Q: A phenylalanine lies on a strand in the middle of this site, with charged and polar neighbors around it. The target is a PilZ domain-containing protein from Thalassobacillus: MYYRRNEAFRYSFEPNLAAKFIANTSEQTKGELHILDISLHGMKVNLPAHPYQKGDKIFIQFMLVNQQFDVDGEIVWLKPLGKKVQAGVQLSTTESVRKQLVDQLKVYAKKKNDSAG
The starting binder is a nanobody, numbered straight along its chain: QVQLQESGGGLEQAGDSLRLSCAASGLISILGPMGWFRQAPGKEREFVAYISAFDDTTYYTNSVKGRFTISRDNAKNTVYLQMNSLKPEDTAVYYCARLSGGRTVESENNYNYWGQGTQVTVSS

Backbone model:
Amino acid sequence: MYYRRNEAFRYSFEPNLAAKFIANTSEQTKGELHILDISLHGMKVNLPAHPYQKGDKIFIQFMLVNQQFDVDGEIVWLKPLGKKVQAGVQLSTTESVRKQLVDQLKVYAKKKNDSAG
Amino acid sequence: QVQLQESGGGLEQAGDSLRLSCAASGLISILGPMGWFRQAPGKEREFVAYISAFDDTTYYTNSVKGRFTISRDNAKNTVYLQMNSLKPEDTAVYYCARLSGGRTVESENNYNYWGQGTQVTVSS
Repeated sequence: MYYRRNEAFRYSFEPNLAAKFIANTSEQTKGELHILDISLHGMKVNLPAHPYQKGDKIFIQFMLVNQQFDVDGEIVWLKPLGKKVQAGVQLSTTESVRKQLVDQLKVYAKKKNDSAG
Repeated sequence: QVQLQESGGGLEQAGDSLRLSCAASGLISILGPMGWFRQAPGKEREFVAYISAFDDTTYYTNSVKGRFTISRDNAKNTVYLQMNSLKPEDTAVYYCARLSGGRTVESENNYNYWGQGTQVTVSS
């Protein structure tokens, strides 16, 4: 078994970033989730309560600055938290999308700091 | 590697019906915006039908409106193209594809994942 100790990139949202989602459950759960953090290959999210399972496919649409990102993913862990379910999502992204994500997160972080100043 | 696979093509008579399926596997799903394209012999690939992600809004090329219906079953990770009142000019290889993001849905260049296609042949 191989452990990785570092991820090259991870951004935590404060406040958490609202996004739209569809989960491939038997009832086709749709709604709003909140992204807690994002890396090049994963997200941690808060989902509305539902009996999700590991392996469920999920489609997530979110905005950074003025760019929409449409990403596919798969739930890889779940932590029920009462009225919410916290989940880890493994993302399916291309190299081009990952570069755009990094670039837009840098712009997003800078705009947030400028607005605070 | 192929993550979208069409099926259900075949030989039909004019006026018949046929349903195509597009199954996704691996890391790609059909939960996002999806389209069908077709390519007749000697012609460029052309847009046929589109279904949006969240509200399943549909859009069709004019030559198939009222005859073809795109739909999906997200639980089965499958998109369908129901083709009614088939005509010889519907003869083509049919491809399903996944749109890369909000853009012109008729442009094949905006789709980043494609199936290998299924042949539909309609005799007069």
How do they meet?

A: That phenylalanine is the target's F59, and the binder surrounds it with L31 and P33 from CDR1, A53 and F54 from CDR2, and R98 from CDR3. F54 also covers the target's K20, F21, I22 and Q61, while R98 forms a salt bridge with the target's D72. Every structure and outcome here comes from computation, with nothing measured at the bench.

Q: With that design as the template, meaning the best so far, what does S29Q+G32W do in CDR1?

A: It brings a large predicted loss. The binder's S29 only grazes the target's D72, as G32 does F59, and the variant has no reliable pose. Tryptophan may need room that is not there, but either substitution could be responsible.

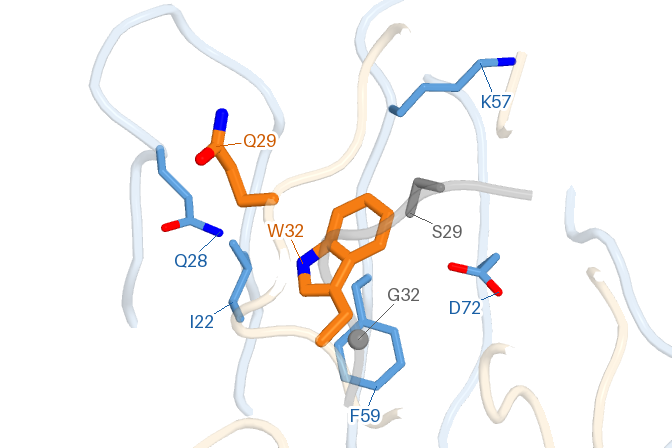
S29Q+G32W near the target's K57, F59 and D72, with old side chains gray, new ones orange and target residues blue. In every panel, a dashed line is a polar contact in that particular model; only those that persist from model to model count as bonds in the text.

Q: What about S29V+F54L?

A: This is computed to be unfavorable. V29 gains contact with the target's K57, but L54 keeps only K20 and I22, giving up F21, F59, Q61 and a backbone hydrogen bond to K30. The binder's framework N74 also stops resting against the target's Q28. Reduced coverage at 54 is a plausible cause, though this step does not isolate it.

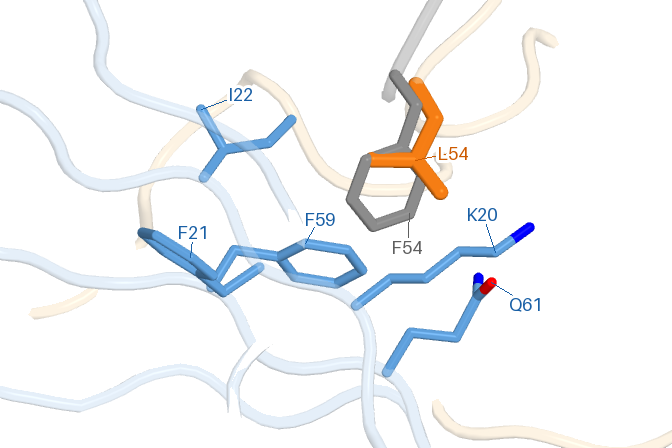
F54L beside the target's K20, F21, I22, F59 and Q61.

Q: And I28W+G101H, in CDR1 and CDR3?

A: The prediction is essentially unchanged. W28 lies against the target's D72 and S92, which isoleucine only brushes, and the binder's L27 reaches Q90. H101 skims the target's Q68 and Q100, where glycine skims D70. The added contact yields no net benefit, so the template stays.

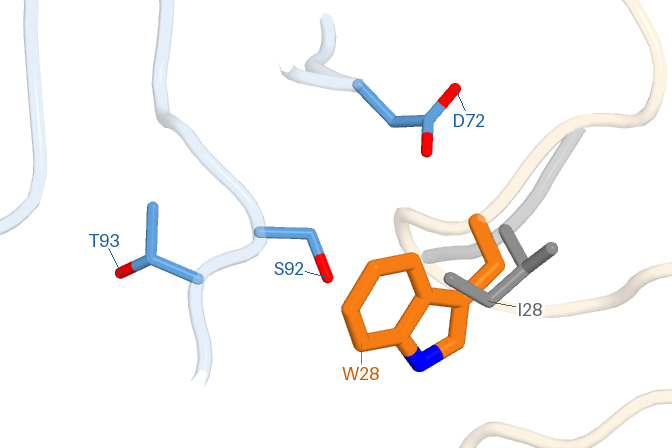
I28W with the target's D72, S92 and T93.

Q: How does P33N+L99W fare?

A: The modelled interface improves. N33 trades proline's contact with the target's F59 for hydrogen bonds to Q61 and D70, and W99 lies against Q68 and D70, where leucine has no lasting partner. The pose shifts too: the binder's I30 settles onto the target's I22 and N24, and S29 makes a backbone hydrogen bond to N24, while L31 leaves N24 and K57 and A53 leaves F59. An amide and a broad ring both seem suited to this polar surface, so the credit cannot be divided. Both enter the template.

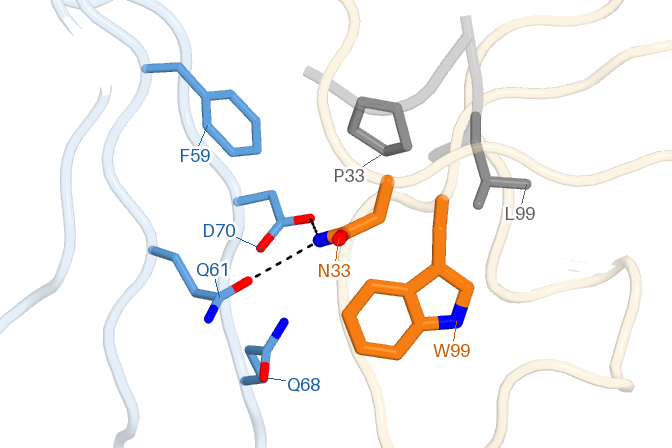
P33N+L99W among the target's F59, Q61, Q68 and D70.

Q: What happens with I30F+F54E?

A: It is predicted to bind far worse, and no dependable pose emerges. In the template, I30 fits against the target's I22, N24, K57, I58 and F59, and F54 shares I22 and F59 with it. A ring at 30 may crowd this greasy patch, and glutamate at 54 would put a charge on it. Either could suffice.

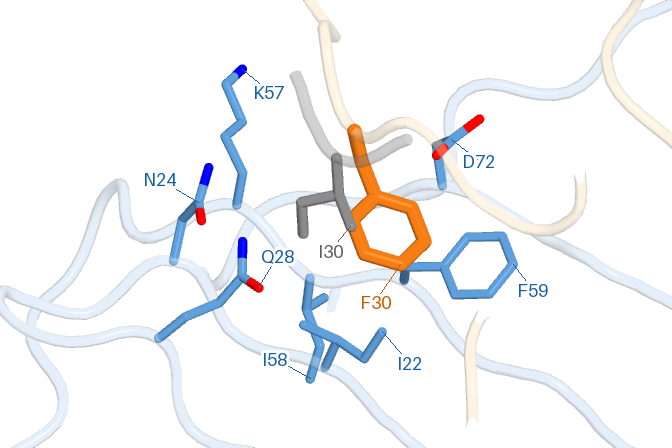
I30F, laid onto the template's pose, near the target's I22, N24, K57, I58 and F59.

Q: And R98Y+S100I in CDR3?

A: The modelled interface deteriorates sharply, leaving the binder's placement uncertain. R98 normally lies across the target's F59 and pairs with D72, while S100 bonds backbone to backbone with D70. Tyrosine cannot make the salt bridge, a likely cost, although isoleucine may also disturb the loop.

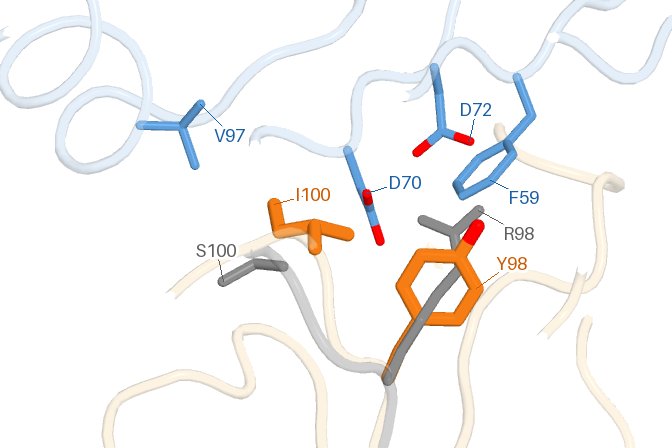
R98Y+S100I, laid onto the template's pose, with the target's F59, D70, D72 and V97.

Q: What does I30V do alone?

A: It gives a predicted loss. Valine keeps the target's I22 and F59 but no longer reaches N24, K57 or I58. Backbone hydrogen bonds from the binder's S29 to N24 and from A53 to K30 also disappear. Isoleucine's extra carbon appears to matter for filling this patch.

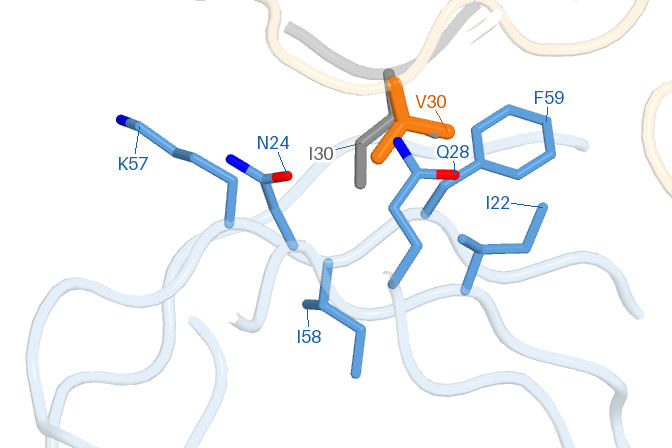
I30V beside the target's I22, N24, K57, I58 and F59.

Q: And A53G in CDR2?

A: The computed result is about level. Glycine keeps alanine's backbone hydrogen bond to the target's K30, which needs no side chain, though the binder's S29 loses its bond to N24. The methyl seems dispensable, but removing it earns nothing and A53 stays.

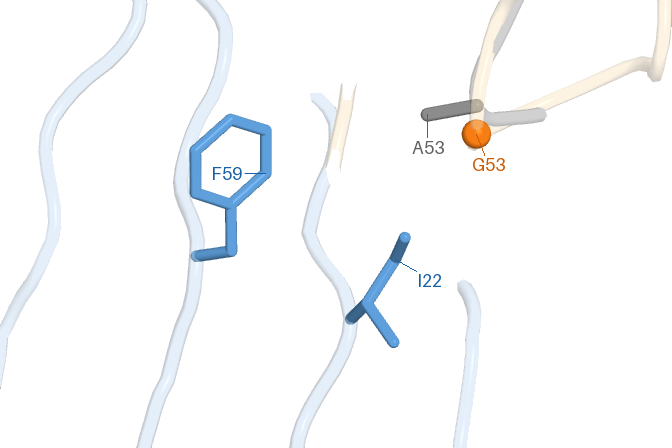
A53G near the target's I22 and F59.

Q: What comes of N33H?

A: It is computed to be unfavorable. Histidine touches the target's F59 and hydrogen bonds to Q61 and Q68, but drops asparagine's bond to D70. The backbone bond between the binder's S100 and D70 goes too. Holding D70 apparently counts for more than the new contacts.

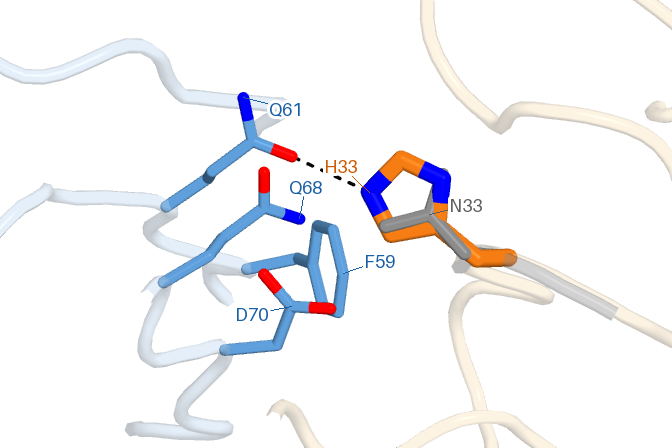
N33H with the target's F59, Q61, Q68 and D70.

Q: How about F54L+S100N?

A: The prediction hardly moves. L54 contacts the target's K20, I22 and Q61 and makes a backbone bond to K30, but loses F21 and F59. N100 gives up the backbone pairing with D70 and only skims that area. Meanwhile the binder's A53 regains F59 and R103 bonds to the backbone of the target's V65, which may compensate. Leucine at 54 is therefore tolerable in some settings, but the template is kept.

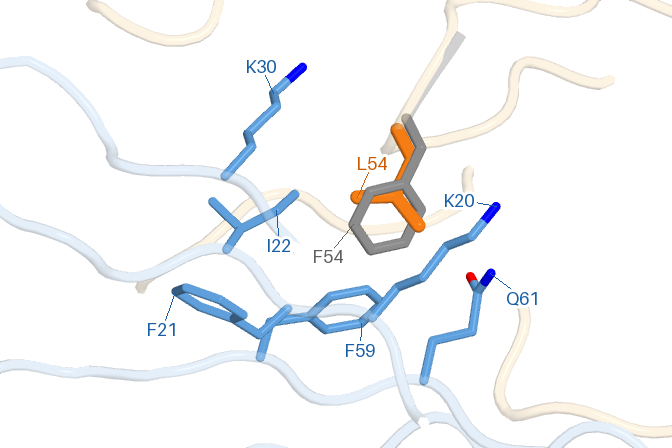
F54L near the target's K20, F21, I22, K30, F59 and Q61.

Q: What does S100T+N112G do in CDR3?

A: It produces a predicted gain. T100 preserves the backbone bond to the target's D70 and adds contact with V97, a natural partner for its methyl. G112 brushes T94 where asparagine brushes V97, and the binder's Y113 now rests on T94, perhaps given room by glycine. The binder's A53 returns to F59, while its backbone bond to K30 and that of S29 to N24 lapse. Neither substitution can claim the gain alone, and both join the template.

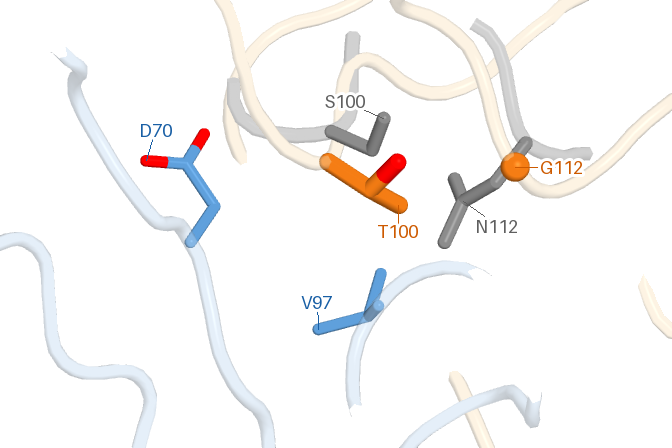
S100T+N112G with the target's D70 and V97.

Q: And A53V+G102N?

A: The predicted loss is large. V53 only grazes the target's I22, K30 and F59, whereas alanine sits against F59. N102 contacts and hydrogen bonds to the target's Q67 but forfeits glycine's backbone pairing with Q68. The binder also loses N33's bond to Q61 and the hold of W99 and T100 on D70. One or both larger side chains may pry the loops out of position.

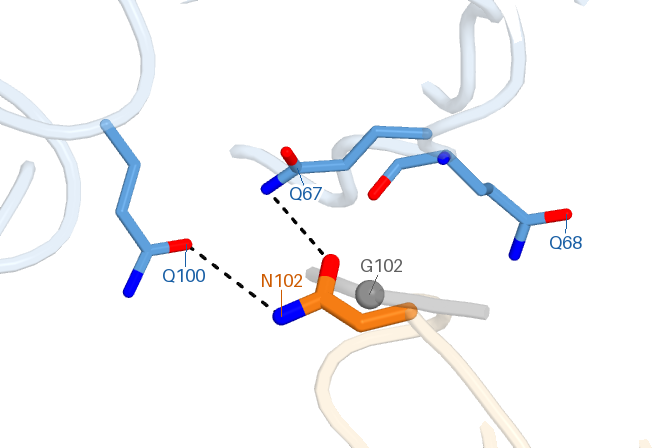
G102N beside the target's Q67, Q68 and Q100.

Q: What about L27Y+F54T?

A: That variant is predicted to bind much worse. Y27 firms up leucine's faint contact with the target's S92, but T54 retains only K20 from phenylalanine's broad footprint. The binder's R103 also loses a hydrogen bond to the backbone of the target's N66. Threonine is probably too small and polar to cover I22 and F59, though tyrosine may share the blame.

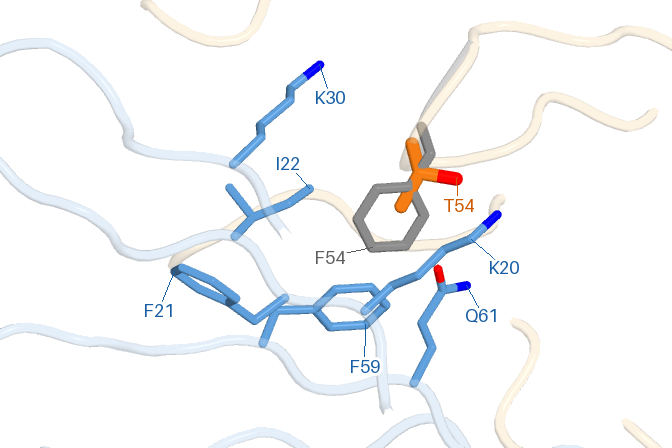
F54T with the target's K20, F21, I22, K30, F59 and Q61.

Q: And G112A?

A: The modelled interface deteriorates. Glycine's light touch on the target's T94 vanishes, as does the bond from the binder's R103 to N66, while S29 recovers its bond to N24. These contacts explain little; the loop may need glycine's backbone freedom.

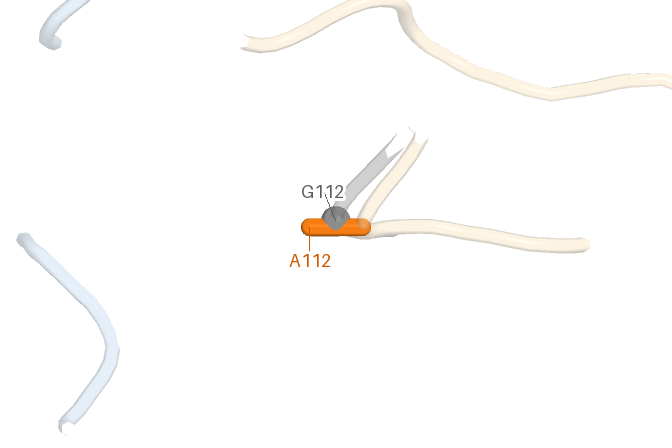
G112A, with no target residue close enough to be drawn.

Q: What does G101V do?

A: It is computed to be favorable. Glycine merely skims the target's Q67, Q68, F69 and Q100, whereas valine nestles against F69 and Q100. The binder's W99 adds a hydrogen bond to the Q68 backbone, and R103 leans on Q67. The gain comes despite A53 leaving F59 and the binder's framework R72 nearing the target's like-charged K30. A compact nonpolar group seems to fit where histidine, on an earlier template, made only glancing contact. V101 is carried forward.

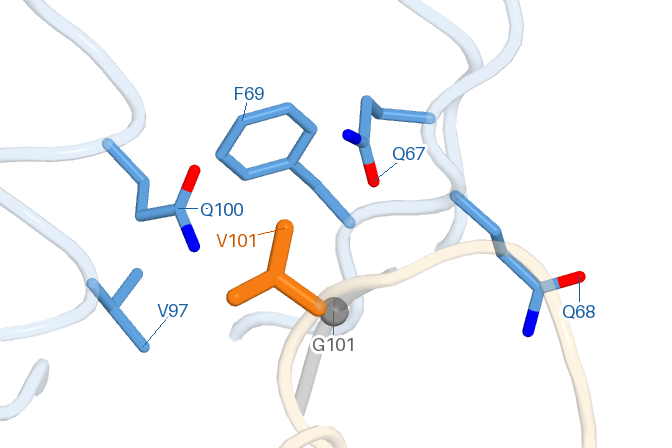
G101V among the target's Q67, Q68, F69, V97 and Q100.

Q: Which design is best overall?

A: The one carrying P33N+L99W+S100T+G101V+N112G, a large predicted gain over the start, with a confidently modelled interface: QVQLQESGGGLEQAGDSLRLSCAASGLISILGNMGWFRQAPGKEREFVAYISAFDDTTYYTNSVKGRFTISRDNAKNTVYLQMNSLKPEDTAVYYCARWTVGRTVESENNYGYWGQGTQVTVSS

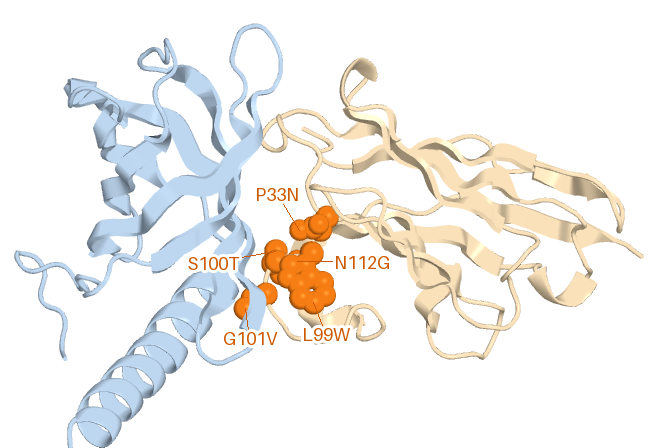
The whole final complex, target pale blue and binder pale orange, with side chains that differ from the start as orange spheres.

Q: What does this target want from a binder?

A: The predictions favor broad nonpolar cover over the target's I22 and F59, supplied by isoleucine at binder position 30 and phenylalanine at 54, with leucine there only sometimes tolerated. Beside that patch they favor polar partners: asparagine at 33 for the target's Q61 and D70, and arginine at 98 for D72.

They also favor a CDR3 that pairs its backbone with the target's Q68 and D70. The preferred loop has tryptophan at 99 lying over those residues, threonine at 100 against V97, valine at 101 against F69 and Q100, and glycine at 102 and 112.

On the clearest computed evidence, avoid valine at 30, histidine at 33 and alanine at 112. Paired substitutions also caution against small polar or charged residues at 54, removing the charge at 98, and added bulk at 32, 53 or 102, though none of those effects is isolated.